# Side-chain swaps in a minibinder against 4-hydroxy-4-methyl-2-oxoglutarate aldolase

Target aldolase: MTVSTADLWDERGPELESIALNFGDFGAKDSFSGPARTVRCYQDNALAKSTLSQPSDGAVLIIDGGGSIATALMGDMIAELAVSNGWAGVVINGAVRDRVALSSMGLGIKALASNPRKSAKTGEGELDVTLEIGGATIRPGAMVFADPDGVVVEK

Starting 70-residue binder: QKAKSRNIKLYLRYMAKIKKEHPEEYENYKESVEKLKAILEKIDKGEELTEEDKKEVKYALIVLLNSDED

Binder helix 1 lay along target Asp76, Met77, Glu80, Leu81 and Ser84, while helix 3 ended against target Lys49. The binder's acidic tail, Asp68 to Asp70, reached target Lys118, Lys121 and the backbone around Gly75. All structures and outcomes here came from computed predictions of the interface, and no affinity was measured.

## L61M/L65Y

Each step modified the working design, the best so far. Binder Leu61 grazed target Ser53 and Leu81, while Leu65 rested on target Lys49 and Ser50. The variant ranked far worse and had no reliable pose. Tyrosine may have been too bulky here, though the methionine could also have contributed.

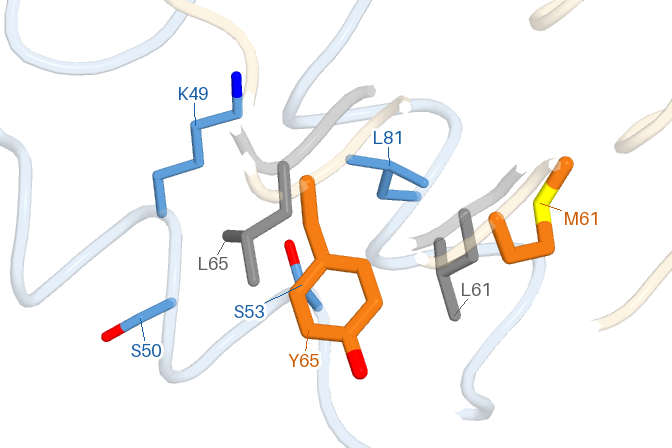
L61M/L65Y beside target Lys49, Ser50, Ser53 and Leu81, with old side chains gray, new ones orange and target residues blue. Here and below, any dashes link polar atoms that lie close in one sampled model; some don't hold up in repeat predictions, and the text doesn't count them.

## A3S/S67A

Binder Ala3 sat against target Ser84, and binder Ser67 hydrogen-bonded to target Lys49. These swaps were computed to be unfavorable, leaving the binder's placement uncertain. Losing the hydroxyl that engaged the lysine was a plausible cause.

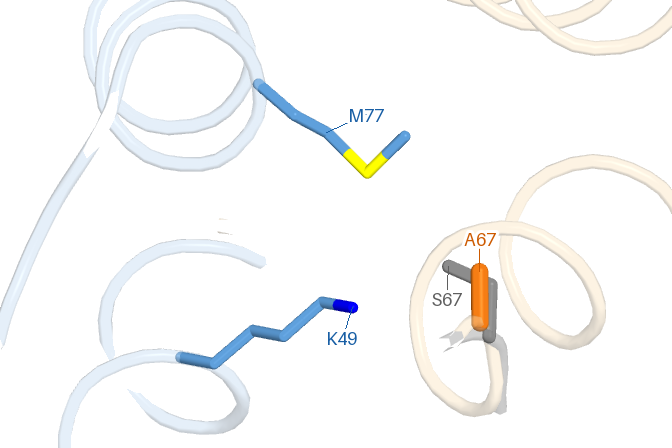
S67A with target Lys49 and Met77.

## A3G/D68G

Glycine replaced both binder Ala3, next to target Ser84, and binder Asp68, salt-bridged to target Lys118 and Lys121. The result ranked worse. No dependable pose emerged, perhaps because glycine removed a complementary charge and loosened the backbone.

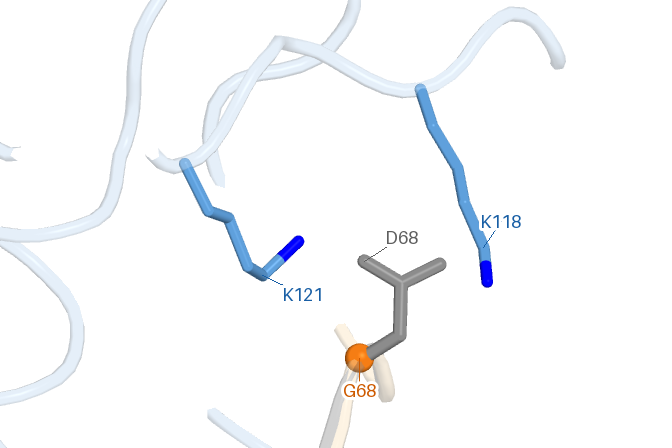
D68G with target Lys118 and Lys121.

## D68K/D70Y

Binder Asp68 and Asp70 both paired with target Lys121. Asp70 also hydrogen-bonded to target Asn45, touched Arg97 and made backbone hydrogen bonds with Gly75, Met77 and Ile78. This step was computed to be strongly unfavorable, and the complex could not be modelled reliably. Charge repulsion and crowding by the ring were both possible.

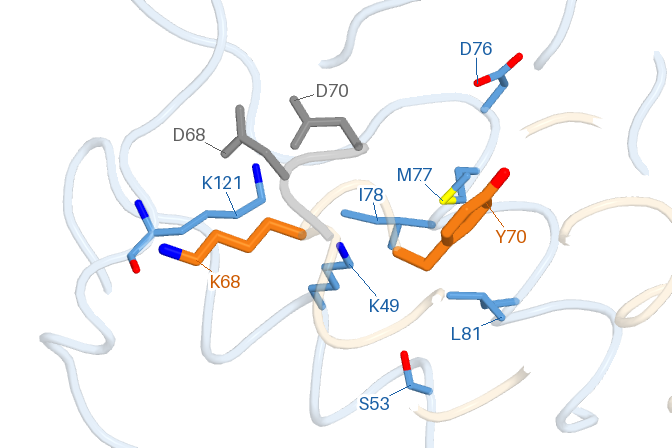
D68K/D70Y laid onto the earlier pose, near target Lys49, Met77, Ile78 and Lys121.

## V57I/K58E

Neither Val57 nor Lys58, in binder helix 3, touched the target consistently. The pair ranked better and became the working design. The new residues also stayed off the target; elsewhere, binder Arg6 gained a hydrogen bond to target Ser84, and binder Arg13 lost its salt bridge to target Asp76. These contacts did not clearly explain the gain.

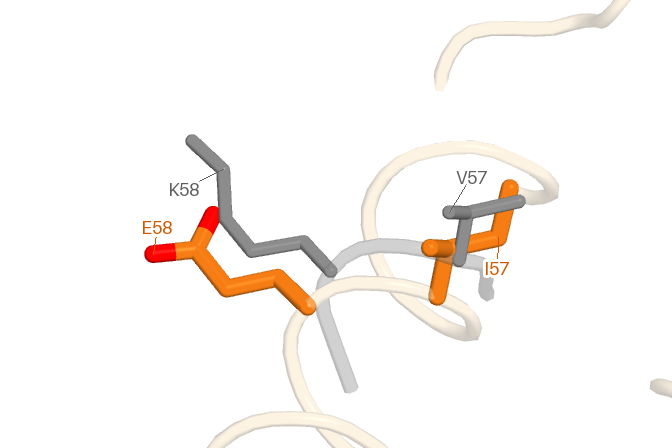
V57I/K58E, with no target residue near enough to draw.

## R6N/L10K

Binder Arg6 engaged target Glu80 and Ser84, and binder Leu10 lay against target Glu80 and Leu81. Swapping them ranked worse. The pose shifted, with Asn6 hydrogen-bonding to target Asp76 and Lys10 pairing with target Asp76 and Asp98. Binder Leu65 lost its backbone bond to target Lys49, suggesting that the new polar contacts came at the expense of the original fit.

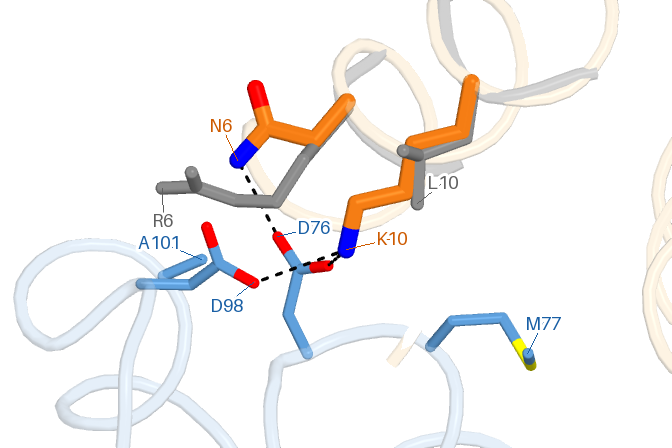
R6N/L10K with target Asp76, Met77 and Asp98, the old binder laid onto the new pose.

## E69Q/D70Y

Binder Glu69 contacted target Lys49 and Met77, while binder Asp70 held target Asn45 and Lys121. The change was computed to be highly unfavorable and gave no trustworthy pose. Neutralizing both side chains probably suited this basic patch poorly.

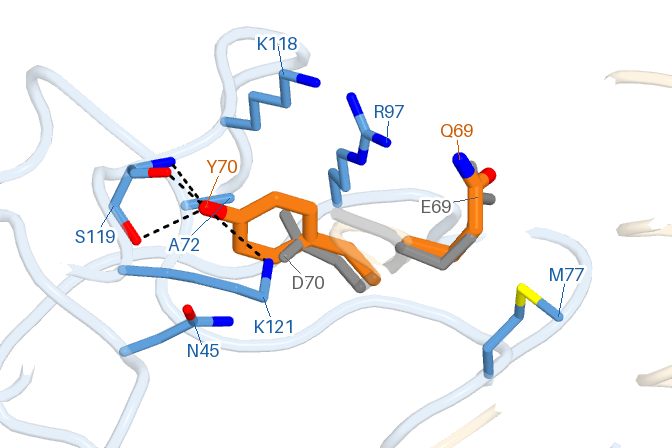
E69Q/D70Y among target Asn45, Met77, Arg97, Lys118 and Lys121.

## N7I/E69D

Binder Asn7 hydrogen-bonded to target Ser84, and binder Glu69 leaned on target Met77. This variant ranked worse. Ile7 only brushed target Leu81, while Asp69 kept the glutamate's contacts. Despite some gains elsewhere, binder Leu64 left target Met77 and binder Asp70 left target Arg97, so the tail region may have seated less well.

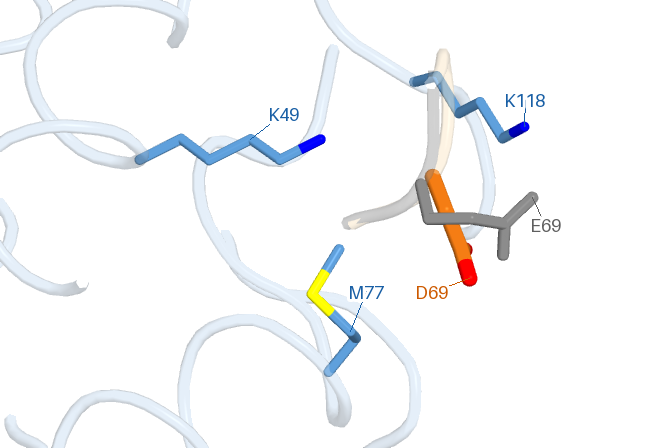
E69D with target Lys49, Met77 and Lys118.

## R6V/H22E

Binder Arg6 formed a salt bridge with target Glu80 and a hydrogen bond with Ser84; His22, in a binder loop, had no steady target partner. The swaps were computed to be favorable and were carried forward with V57I/K58E. Val6 simply rested on target Ser84, and Glu22 stayed off the interface.

In this new working design, binder Arg13 paired with target Glu80 and binder Glu69 with target Lys118. Those pairings may have offset the lost arginine contacts, but neither swap could be credited alone.

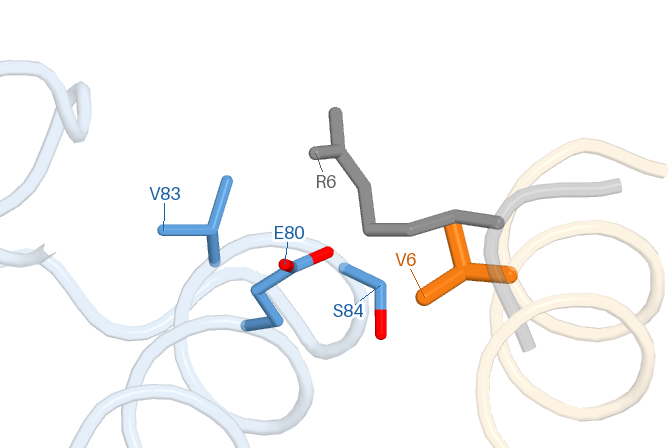
R6V with target Glu80, Val83 and Ser84.

## R13K/D70F

Binder Arg13 and Asp70 made salt bridges with target Glu80 and Lys121, respectively. Replacing them ranked far worse, with no convincing placement. Since lysine preserved the charge at position 13, the large nonpolar ring at 70 seemed the likelier cause.

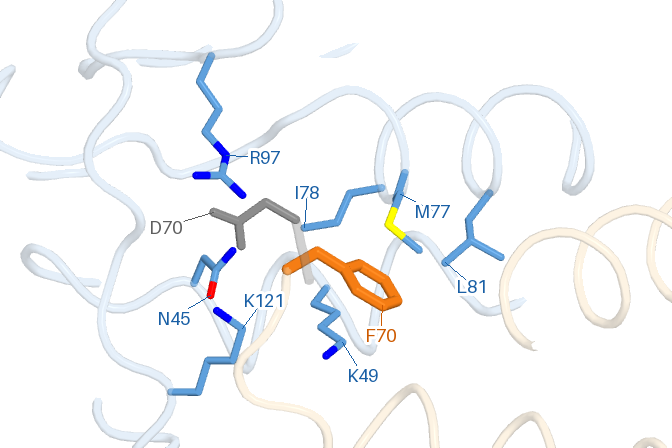
D70F near target Asn45, Met77, Ile78, Arg97 and Lys121.

## L64I/D68Y

The backbone of binder Leu64 bonded to target Lys49, and binder Asp68 bridged target Lys118 and Lys121. The step was computed to be unfavorable. Ile64 added contact with target Met77, while Tyr68 kept its backbone bonds and lay against target Lys121. That packing apparently failed to replace the salt bridges.

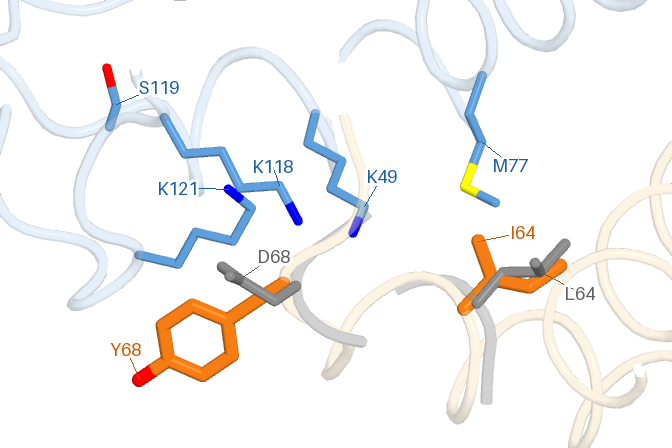
L64I/D68Y with target Lys49, Met77, Lys118 and Lys121.

## L10F/S67E

Binder Leu10 nestled among target Met77, Glu80 and Leu81, and binder Ser67 bonded to target Lys49. The combination ranked far worse, and its pose was unresolved. Either larger side chain might have overfilled its space.

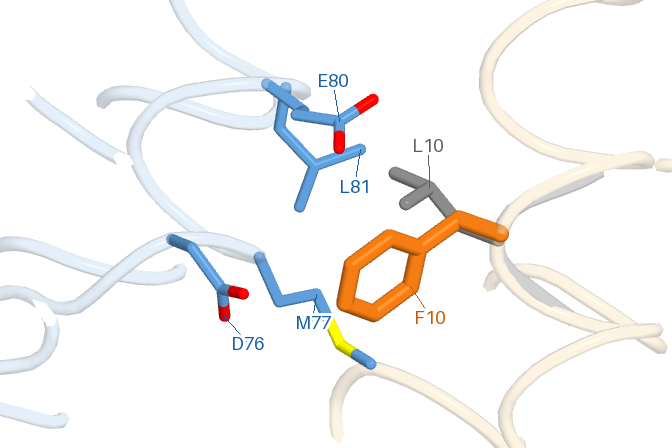
L10F laid onto the earlier pose, beside target Asp76, Met77, Glu80 and Leu81.

## A60K/E69D

Binder Ala60 had no lasting target contact, whereas binder Glu69 reached target Lys49, Met77 and Lys118. These swaps were computed to be strongly unfavorable. Lys60 found no target partner, and Asp69 lost the salt bridge to Lys118, plausibly because aspartate is one carbon shorter. Binder Arg13 also parted from target Glu80.

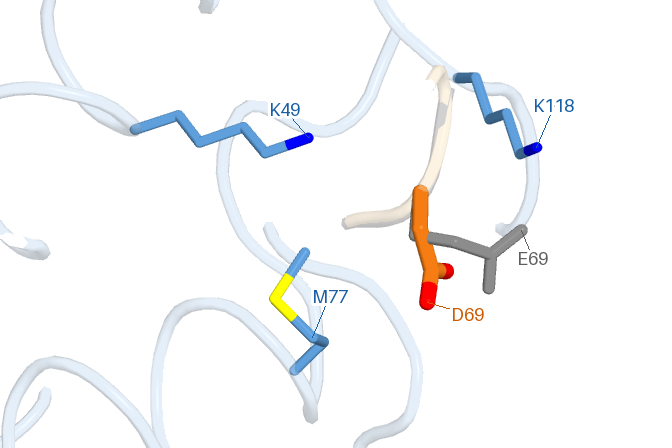
E69D beside target Lys49, Met77 and Lys118.

## L65Q/D70I

Binder Leu65 contacted target Lys49, while binder Asp70 engaged target Asn45 and Lys121. The variant ranked far worse. Gln65 touched target Ser53 instead. Ile70 kept the backbone bonds and packed against target Ala72, Met74 and Ile78, but lost the side-chain hydrogen bond and salt bridge. Filling this pocket seemed no substitute for matching its polarity.

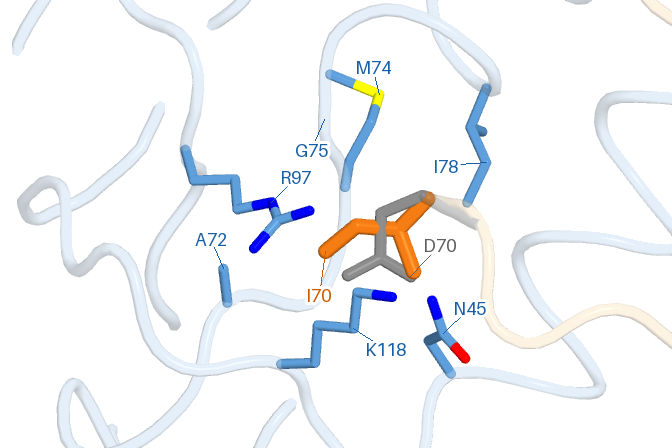
D70I among target Asn45, Ala72, Met74, Gly75, Ile78 and Arg97.

## R13A/D70W

This step replaced binder Arg13, the partner of target Glu80, and binder Asp70, the partner of target Asn45 and Lys121. It was computed to be very unfavorable, and no reliable complex resulted. The lost charge pairs and tryptophan's bulk could each have mattered.

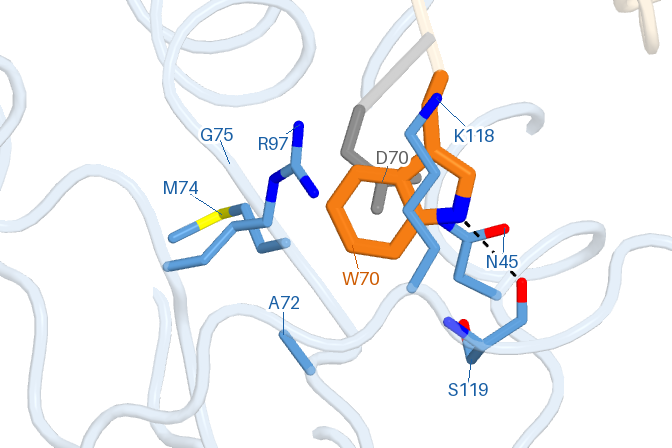
D70W near target Asn45, Met74, Gly75, Arg97 and Lys118.

## A3I/S67N

Binder Ala3 skimmed target Ser84 and Asn85, and binder Ser67 hydrogen-bonded to target Lys49. The pair ranked far worse. Ile3 remained peripheral and Asn67 kept the serine's bonds, although binder Leu65 lost its backbone bond to target Lys49. The contacts hardly explained so large a drop.

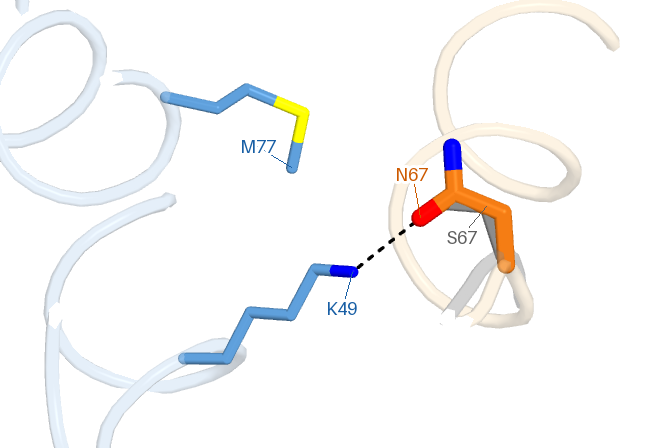
S67N with target Lys49 and Met77.

## A3Y/D68Y

Tyrosine replaced binder Ala3, at the rim by target Ser84, and binder Asp68, paired with target Lys118 and Lys121. The outcome was computed to be unfavorable. Tyr3 settled on Ser84 and Tyr68 on Lys121, but the aspartate's salt bridges were gone, again suggesting a need for charge.

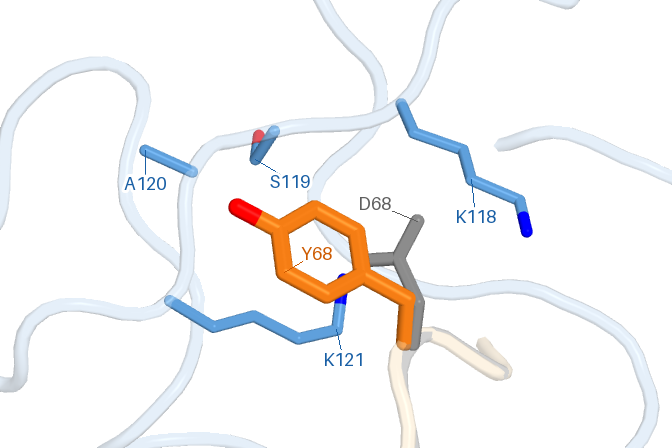
D68Y beside target Lys118, Ser119, Ala120 and Lys121.

## L64V/D68E

Binder Leu64 made a backbone bond to target Lys49, and binder Asp68 paired with target Lys118 and Lys121. These swaps ranked far worse. Val64 picked up target Met77, while Glu68 kept the backbone bonds but formed neither salt bridge. Side-chain length therefore probably mattered alongside charge, though the valine's share was unknown.

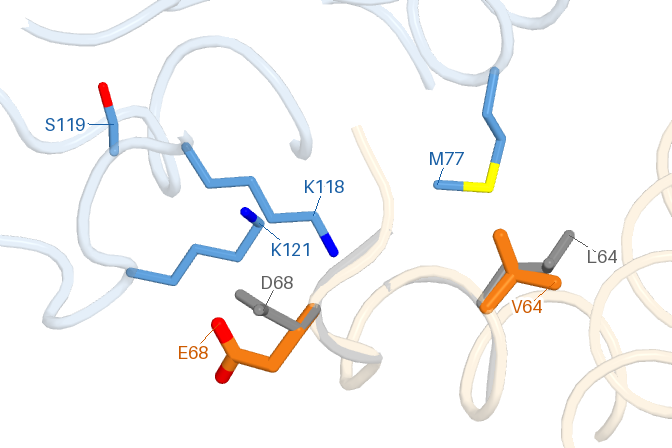
L64V/D68E with target Met77, Lys118 and Lys121.

## V6N/S67E

Binder Val6 rested on target Ser84, and binder Ser67 engaged target Lys49. The change was computed to be strongly unfavorable, leaving the pose in doubt. Glutamate may have fitted poorly despite the nearby lysine, or asparagine may have weakened helix 1.

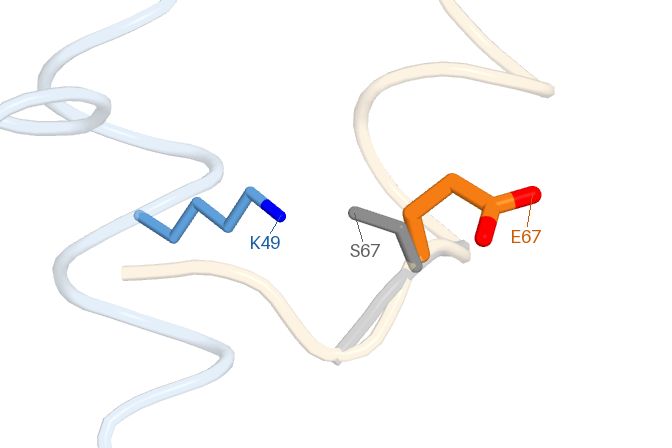
S67E with target Lys49.

## The final design and what the target wants

The best design carried R6V/H22E/V57I/K58E. It ranked far better than the start, with a confidently predicted interface.

Final binder: QKAKSVNIKLYLRYMAKIKKEEPEEYENYKESVEKLKAILEKIDKGEELTEEDKKEIEYALIVLLNSDED

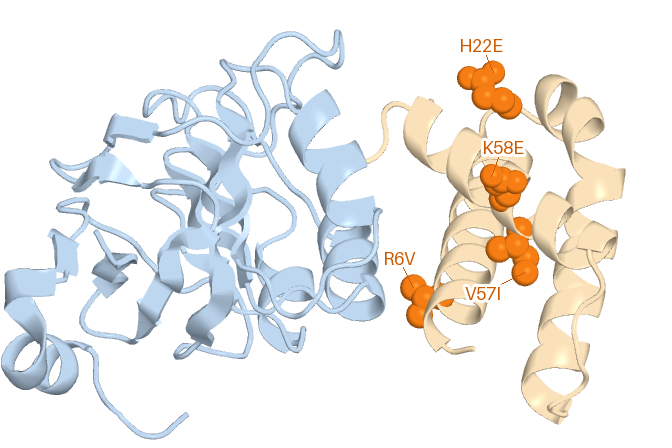
The final complex, with the target pale blue, the binder pale orange and the R6V/H22E/V57I/K58E side chains as orange spheres.

The predictions favored an acidic binder tail with particular side-chain lengths: Asp68 for target Lys118 and Lys121, Glu69 to reach target Lys118, and Asp70 for the polar pocket at target Asn45, Arg97 and Lys121. Just before it, they favored binder Leu64, Leu65 and a small Ser67, whose backbones gathered around target Lys49. On helix 1, the preferred design placed aliphatic Leu10 against target Met77 and Leu81, positive Arg13 by target Glu80, and compact Val6 on target Ser84.

Because swaps came in pairs, each positional preference remained an inference. The predictions argued most consistently against aromatic or other hydrophobic residues at binder position 70. They also disfavored neutralizing or reversing the charge at 68, exchanging aspartate and glutamate at 68 or 69, and replacing Ser67, Leu65 or Leu10.